# A minibinder against a nuclear transport factor 2 family protein

The site on this nuclear transport factor 2 family protein, from the Terrabacteria group, posed a problem of mixed chemistry. A tryptophan, prolines and aliphatic side chains offered nonpolar surface, but they lay among arginines, a lysine and acidic residues that are costly to strip of water. A binder had to cover the first kind while accommodating the second.

Target sequence: MTTEQAMKAALQHYIDGFNAGDAEAILSLFAEHATLEDPVGGPVREGRQAISEFCQRATASGAKLTLVAPITGSHSNAAAMAFIADTVRNGKRVNIQAIDVMTFDDSGKIASMRAYWGPEDLKIL

Starting 63-residue minibinder: MKKLTEEEKEKLEEALKPFFSPPMAEELIARADEAGADASEILEDLDGAPSPFRAAVVVLSNN

Co-folded model of the target and the binder:
């Protein structure tokens, strides 16, 4: 059984691991048979190998994630976070606003992650 | 302003399949076309195996 505090800590660890470029730290948060859908509507990645490949590519992107609100819990085994992912391309600063929603298994590992963002959430600064 | 040819759009759709559903890829391509993007530059950058966030940045900030 996992607590609201444990779920929120896991989402914070995801942010911290991403910003540290630590793909293994992020991968360790996921259950063995977890699913990852980023963006929602794209391919669903399932299992540790597919999620490991995602984590490697995501942390190598150079993007930095900043929470735009406190991490939000639920009355169930789920928590969510809203953040901005900042990066640079061709000398221009670009960000994307996204919401990640995660569910958790009984051991406190992420069972599913769905990342919400669309083309209109991208801003060139 | 230069517009993408149908052949260029088809190549972009194929290159975006690993990252996005077809309707989303079409929307991204339409926005890039309106912004005057260079298809060959986008295709070259997508070949670098980016994350989905990076792929969207490549497509939408190429102008």
């Amino acid at each position: 059984m996992t607590t609201e505090q444990a779920m929120k800590a896991a989402l914070q660890h995801y942010i911290d691991g991403f910003n540290a470029g630590d793909a293994e730290a992020i991968l360790s948060l996921f259950a063995e048979h977890a699913t990852l859908e980023d963006p929602v509507g794209g391919p669903v990645r399932e299992g540790r190998q597919a999620i490991s490949e995602f984590c490697q590519r995501a942390t190598a992107s150079g993007a930095k994630l900043t929470l735009v609100a406190p991490i939000t819990g639920s009355h169930s085994n789920a928590a969510a976070m809203a953040f901005i992912a900042d990066t640079v391309r061709n000398g221009k600063r670009v960000n994307i606003q996204a919401i990640d929603v995660m569910t958790f298994d009984d051991s406190g590992k992420i069972a599913s992650m769905r990342a919400y963002w669309g083309p209109e959430d991208l801003k060139i600064l | 302003m230069k517009k993408l040819t149908e052949e260029e759009k088809e190549k972009l759709e194929e290159a975006l399949k690993p990252f996005f559903s077809p309707p989303m890829a079409e929307e991204l391509i339409a926005r890039a076309d309106e912004a005057g993007a260079d298809a060959s530059e986008i295709l070259e950058d997508l070949d670098g195996a980016p994350s989905p966030f990076r792929a969207a940045v490549v497509v939408l900030s190429n102008n």

Nothing was measured experimentally; all structures and binding effects were computational predictions.

Initially, binder helix 2 lay over target Pro119, and the preceding loop set Phe20 against target Pro39 and Trp117. Helix 4 ran from target Phe54 past Trp117 to Leu122, while Asp45 in helix 3 formed a salt bridge with target Arg89. At each step, a script mutated the working design, meaning the best binder so far. Residues below are the binder's unless assigned to the target.

## Around target Trp117 and Pro119

The first variant, combining p.Phe20Met, p.Leu28Gln and p.Asp45Ser, behaved in the prediction as a severely compromised binder. It gave up the aromatic ring on target Pro39 and Trp117, a leucine on target Pro119, and the carboxylate paired with target Arg89. It could not be placed reliably on the target, so its new contacts were unknown, and no single mutation could be blamed.

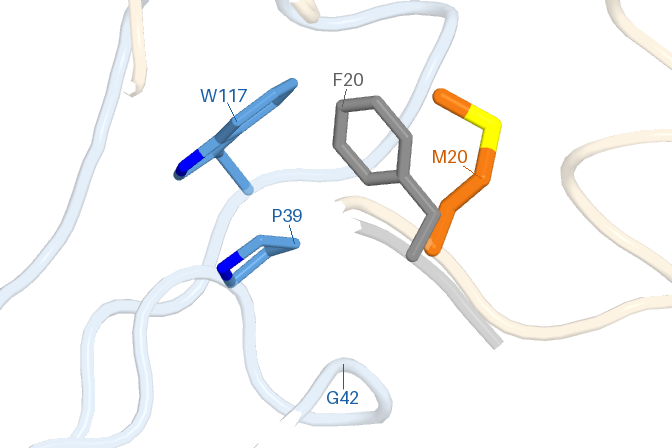
The p.Phe20Met site, with the old side chain in gray, the new one in orange, and target Pro39, Gly42 and Trp117 in blue. Here and below, any dashes link polar atoms that lie close in one sampled model; the text counts only contacts that most of the models share.

The likely effect of p.Met24Phe with p.Leu60Ile was stronger predicted binding, and both entered the working design. In helix 2, Met24 had rested on target Pro119 alone, whereas phenylalanine also reached target Pro39, Trp117 and Gly118. In helix 4, Ile60 kept target Leu122 and exchanged Pro119 for Ile124. Neighbors adjusted: Leu28 and Arg31 lost their packing against target Pro119, and Arg31 gained a hydrogen bond to the target Leu122 backbone. Aromatic rings sit well against proline and tryptophan, which made Phe24 an attractive explanation, although this step did not separate the mutations.

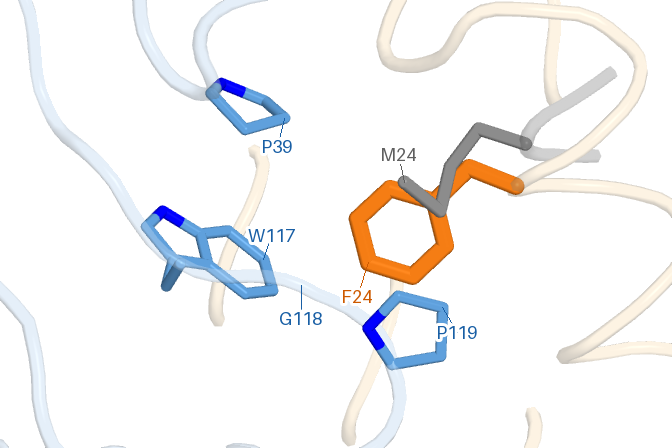
The p.Met24Phe mutation beside target Pro39, Trp117, Gly118 and Pro119.

Next, p.Arg31Tyr was expected to weaken the complex and was discarded. From helix 2, arginine had hydrogen-bonded to the backbone of target Pro119 and Leu122, while tyrosine leaned on target Ile124 instead. That packing apparently could not replace a flexible donor able to reach backbone carbonyls.

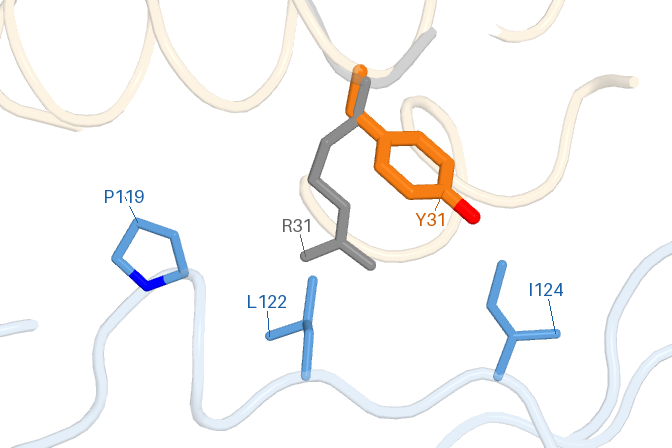
The p.Arg31Tyr mutation with target Pro119, Leu122 and Ile124.

## The start of helix 4 and the nearby loops

In terms of predicted binding, p.Pro52Val was a large step backward. Pro52 opened helix 4 and lay against target Phe54; with valine, no dependable bound arrangement emerged. Proline restrains the backbone and suits the first turn of a helix, so nonpolar character alone was probably insufficient. Proline stayed.

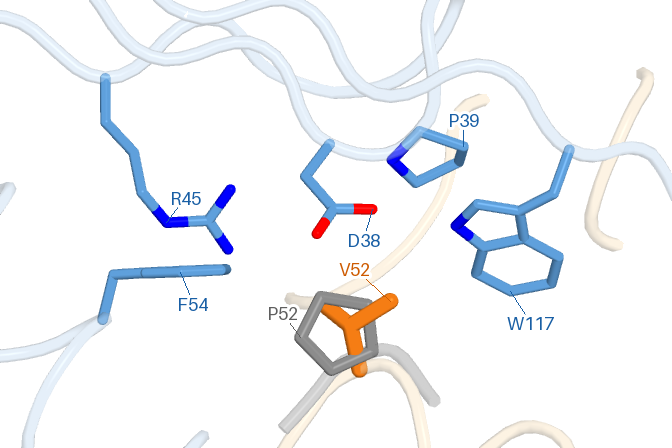
The p.Pro52Val site among target Asp38, Pro39, Arg45, Phe54 and Trp117.

Carrying p.Phe19Trp, the binder was predicted to attach less firmly, and the mutation was dropped. Loop residue Phe19 had only grazed target Pro39, Gly42 and Pro43. Tryptophan also brushed target Asp38 and Arg45 without settling against them, and Ser61 lost its backbone hydrogen bond to target Arg89. The larger ring seemed to find nothing useful to fill.

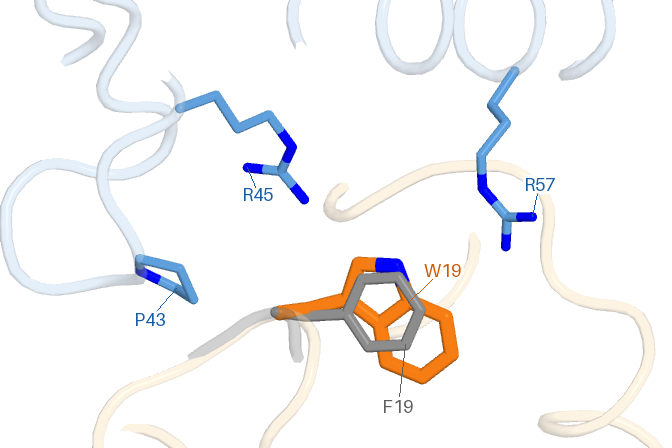
The p.Phe19Trp mutation with target Pro43, Arg45 and Arg57.

The variant with p.Phe24Met, p.Ala49Phe and p.Arg54Gly behaved in the model as roughly equivalent to the working design, which was retained. Methionine at 24 lost target Pro39. Phe49, in the loop before helix 4, kept a backbone hydrogen bond to target Arg57 and added packing there. Gly54 removed both a contact with target Arg89 and a positive charge close to it. Gains and losses may have cancelled.

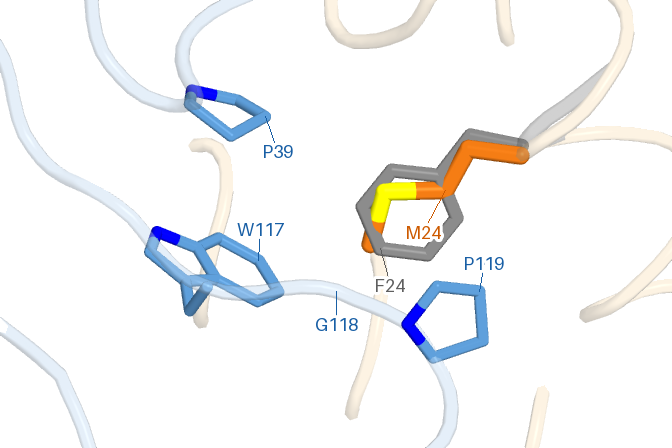
The p.Phe24Met mutation beside target Pro39, Trp117, Gly118 and Pro119.

The computed effect of p.Pro52Gln was weaker binding, so it was set aside. Glutamine kept the contact with target Phe54, added target Pro39 and hydrogen-bonded to the target Asp38 backbone, but neighboring Phe53 came away from target Leu122. The extra contacts presumably did not make up for proline's shape and rigidity.

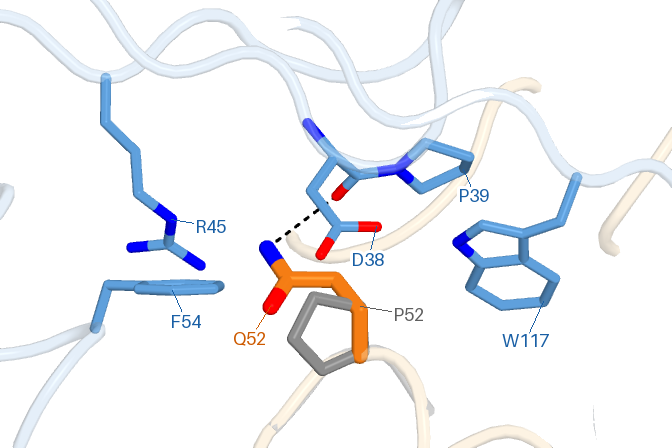
The p.Pro52Gln site among target Asp38, Pro39, Arg45, Phe54 and Trp117.

Together, p.Phe20Met, p.Leu28Phe and p.Arg31Leu were expected to weaken the complex greatly and were rejected. They removed the ring on target Pro39 and Trp117, enlarged a residue that had just skimmed target Leu122, and took away the hydrogen-bonding group of Arg31. The modelled complex was too uncertain to assign new contacts. Both variants lacking Phe20 had now fared very poorly, though neither tested its loss alone.

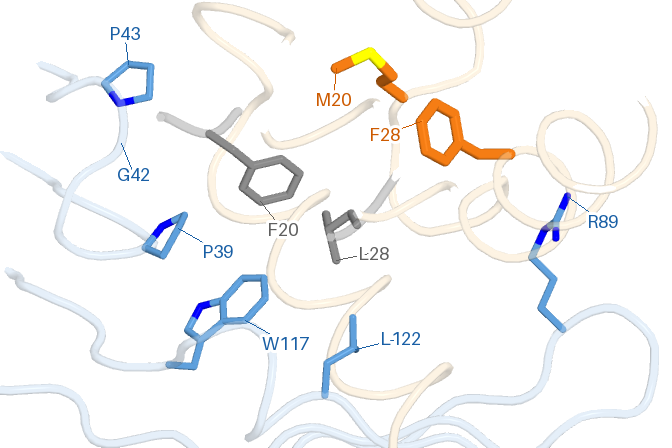
The p.Phe20Met and p.Leu28Phe mutations, laid onto the earlier design's pose, with target Pro39, Gly42, Pro43, Arg89, Trp117 and Leu122.

For predicted binding, p.Lys17Gly with p.Pro50Tyr was a step backward, and neither was kept. Before and after, position 17 in helix 1 lay at the fringe of target Pro43, and loop position 50 at the fringe of target Arg57. The contacts did not explain the loss, although glycine may have loosened the helix.

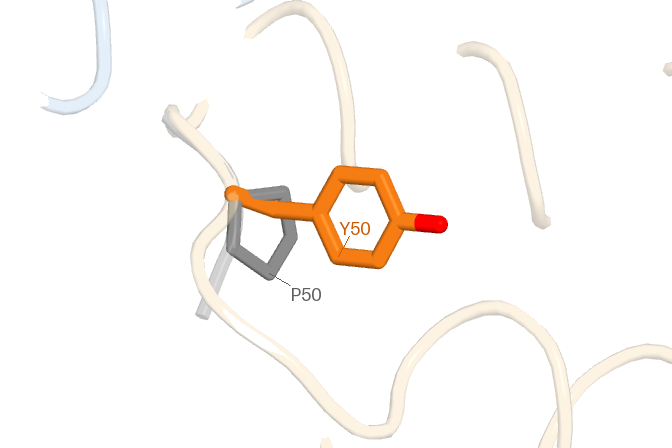
The p.Pro50Tyr site, with no target residue near enough to be drawn.

## The end of helix 4 and target Arg89

With p.Ser61Thr, the binder was predicted to attach more firmly, and threonine joined the working design. Just beyond helix 4, serine had hydrogen-bonded to target Arg89 and made backbone hydrogen bonds with target Arg89 and Asn90. Threonine lost the backbone bond to target Arg89, kept the others, and nestled against target Lys92. Its methyl group probably supplied nonpolar contact while the hydroxyl preserved the polar role.

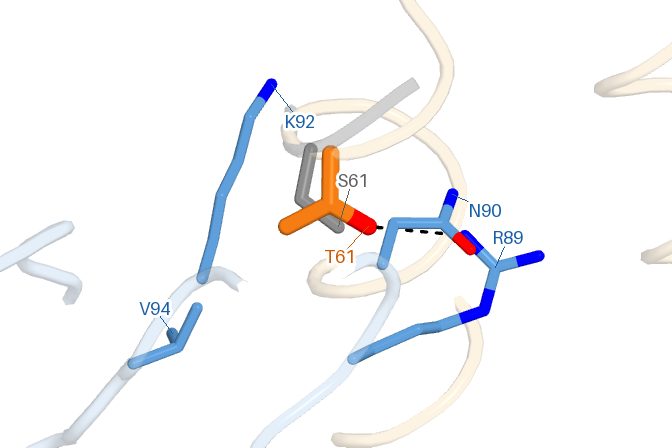
The p.Ser61Thr mutation with target Arg89, Asn90, Lys92 and Val94.

Variant p.Val58Thr behaved computationally as a compromised binder and was dropped. Both side chains lay against target Arg89 from helix 4, and Thr61 even gained a backbone hydrogen bond to that arginine. Here threonine put a hydroxyl in place of a methyl, perhaps a poorer partner for the arginine's hydrocarbon stem.

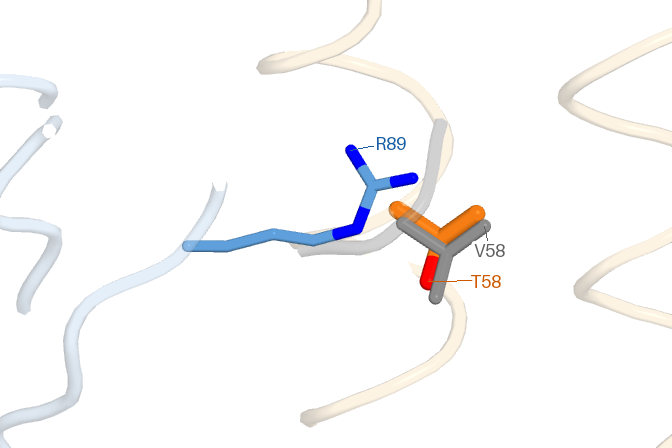
The p.Val58Thr mutation beside target Arg89.

## The charged rim and the face of helix 4

The likely effect of p.Glu27Arg, p.Ala37Gly and p.Ala49Phe was weaker modelled binding, leaving the working design unchanged. Arg27 in helix 2 kept the contact with target Pro119 and gained a salt bridge to target Glu120, while Phe49 again added packing against target Arg57. Loop position 37 made no lasting contact as either residue. The cost was therefore not evident from the contacts.

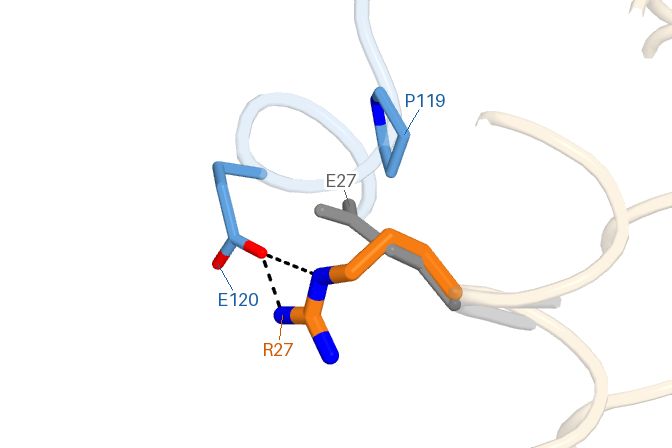
The p.Glu27Arg mutation with target Pro119 and Glu120.

The combination of p.Glu27Arg, p.Pro50His and p.Phe53Ala was expected to strengthen the complex, and all three were carried forward. Arg27 again paired with target Glu120, and His50, like proline, hardly reached target Arg57. In helix 4, Phe53 had contacted target Ala63, Ala85, Thr87, Ile96 and Leu122, whereas alanine sat against target Trp117 alone. Better charge matching may have helped, or the smaller side chain may have let the helix seat more comfortably, but the contributions could not be separated.

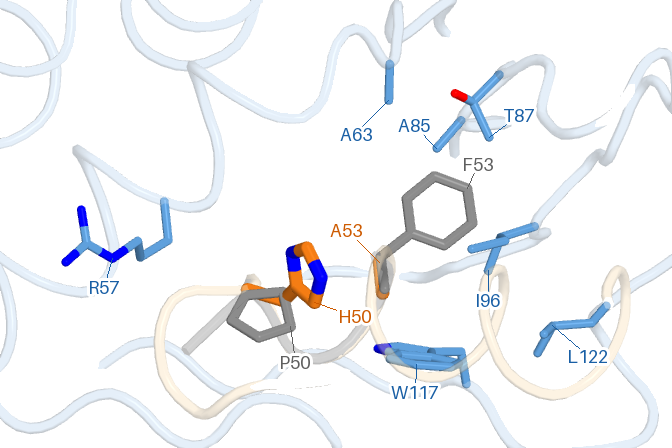
The p.Phe53Ala and p.Pro50His mutations with target Arg57, Ala63, Ala85, Thr87, Ile96, Trp117 and Leu122.

In terms of computed binding, p.Phe19Tyr with p.Ala37Gly was a large setback and was discarded. Tyr19 skimmed target Pro39, Gly42 and Pro43 just as phenylalanine had, and position 37 still had no stable partner. The contacts offered no explanation; a poorly accommodated hydroxyl or a looser loop were only possibilities.

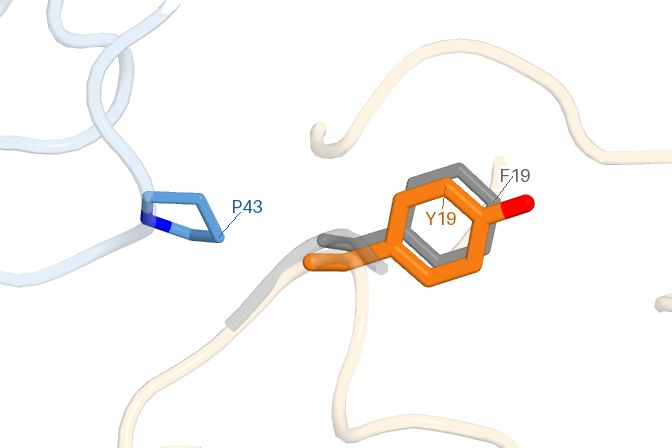
The p.Phe19Tyr mutation beside target Pro43.

Carrying p.Pro52Gly, the binder was predicted to attach far less firmly, so proline again remained. Glycine removed the ring that had met target Phe54, and the variant could not be positioned with any certainty. Branched, polar and flexible replacements had all fallen short, supporting a role for proline's particular geometry.

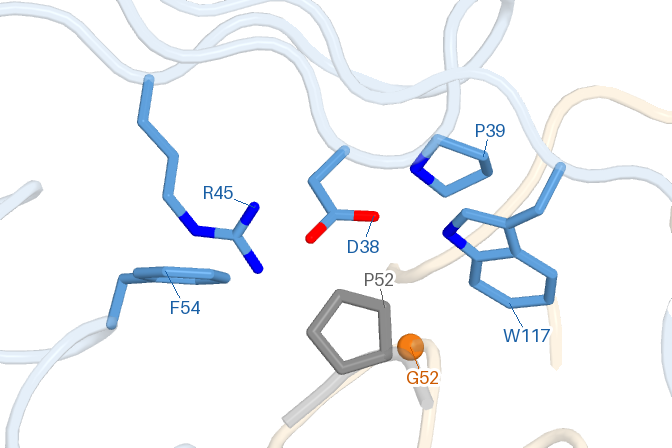
The p.Pro52Gly site among target Asp38, Pro39, Arg45, Phe54 and Trp117.

Variant p.Arg54Gly behaved in the prediction as an improved binder and became the working design. Arg54 in helix 4 had touched target Ser61 and Arg89, bringing like charges close together. Glycine made no persistent contact, while Pro52 gained one with target Asp38. Relief of repulsion plausibly outweighed both the lost packing and glycine's usual cost in a helix. Its companion mutations may have masked this benefit earlier.

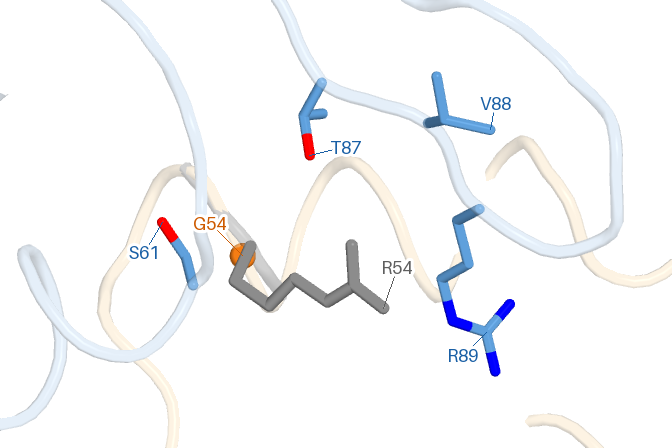
The p.Arg54Gly mutation with target Ser61, Thr87, Val88 and Arg89.

## The periphery near target Arg57 and Pro43

The predicted effect of p.Ala49Phe alone was weaker binding, and alanine was retained. Alanine had rested against target Arg57; phenylalanine spread over target Gln56, Arg57 and Ala60, and His50 gained a backbone hydrogen bond to that arginine. These additions did not account for the loss, though a bulky ring may have been ill suited to this largely polar edge.

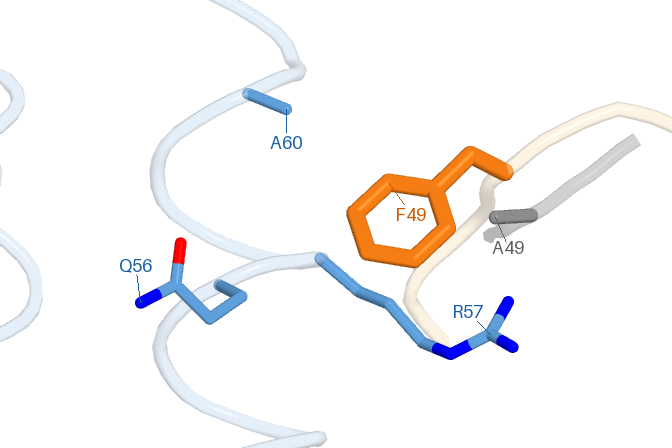
The p.Ala49Phe mutation with target Gln56, Arg57 and Ala60.

Combining p.Phe19Tyr, p.Ala49Phe and p.Val58Ile was expected to weaken the complex, and none was adopted. Position 19 still only brushed the target loop around Pro43, position 49 stayed on target Arg57, and position 58 on target Arg89. Each side chain grew without finding a new partner, but the contacts singled out no cause.

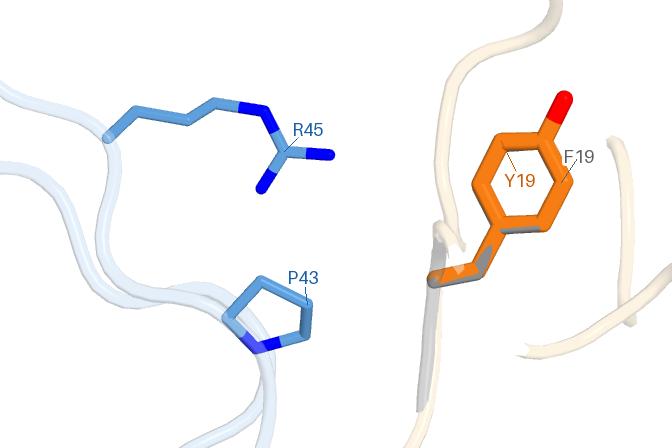
The p.Phe19Tyr mutation with target Pro43 and Arg45.

For modelled binding, p.Phe19Tyr with p.Glu41Ser and p.Val58Ile was a step backward from the working design, which stood. Tyr19 lost faint contacts with target Asp38 and Arg45, position 41 in helix 3 remained without a steady partner, and Ile58 stayed against target Arg89. Elsewhere, Asn62 gained a hydrogen bond to target Arg89, while Pro52 parted from target Asp38. A small shift in seating was possible, but could not be traced to one mutation.

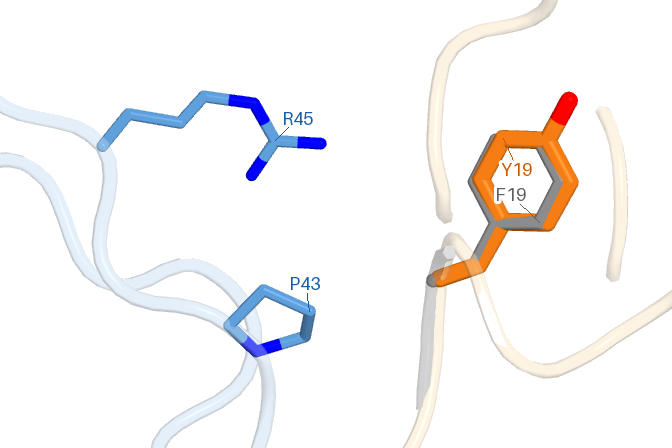
The p.Phe19Tyr site near target Pro43 and Arg45.

## The whole interface

The best design was the one reached with p.Arg54Gly, which also carried p.Met24Phe, p.Glu27Arg, p.Pro50His, p.Phe53Ala, p.Leu60Ile and p.Ser61Thr. It was predicted to bind far better than the starting design, with a confidently modelled interface.

Final sequence: MKKLTEEEKEKLEEALKPFFSPPFAERLIARADEAGADASEILEDLDGAHSPAGAAVVVITNN

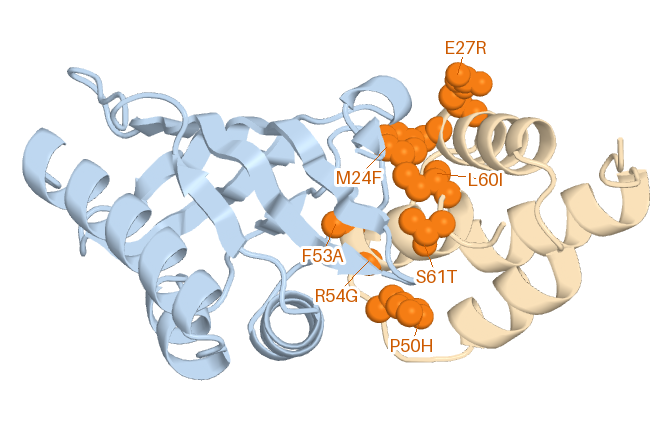
The final complex, with the target in pale blue, the binder in pale orange, and side chains that differ from the start as orange spheres.

The predictions favored a nonpolar center, with aromatic Phe20 and Phe24 over target Pro39 and Trp117, small Ala53 and Ala56 against that tryptophan, Val57 on target Val94, and Ile60 on target Leu122 and Ile124. Around it they favored complementary charges, with Arg27 facing target Glu120 and Asp45 facing target Arg89. These preferences rested on combined mutations or on positions never varied.

Single mutations gave firmer guidance. They favored proline at 52 against target Phe54, arginine at 31 to hydrogen-bond to the target backbone, valine over threonine at 58, threonine over serine at 61, and glycine over arginine at 54. On this evidence, the predictions favored avoiding positive charge beside target Arg89, larger rings at peripheral positions 19 and 49, and any trade of Pro52 or Arg31 for contacts that merely looked promising.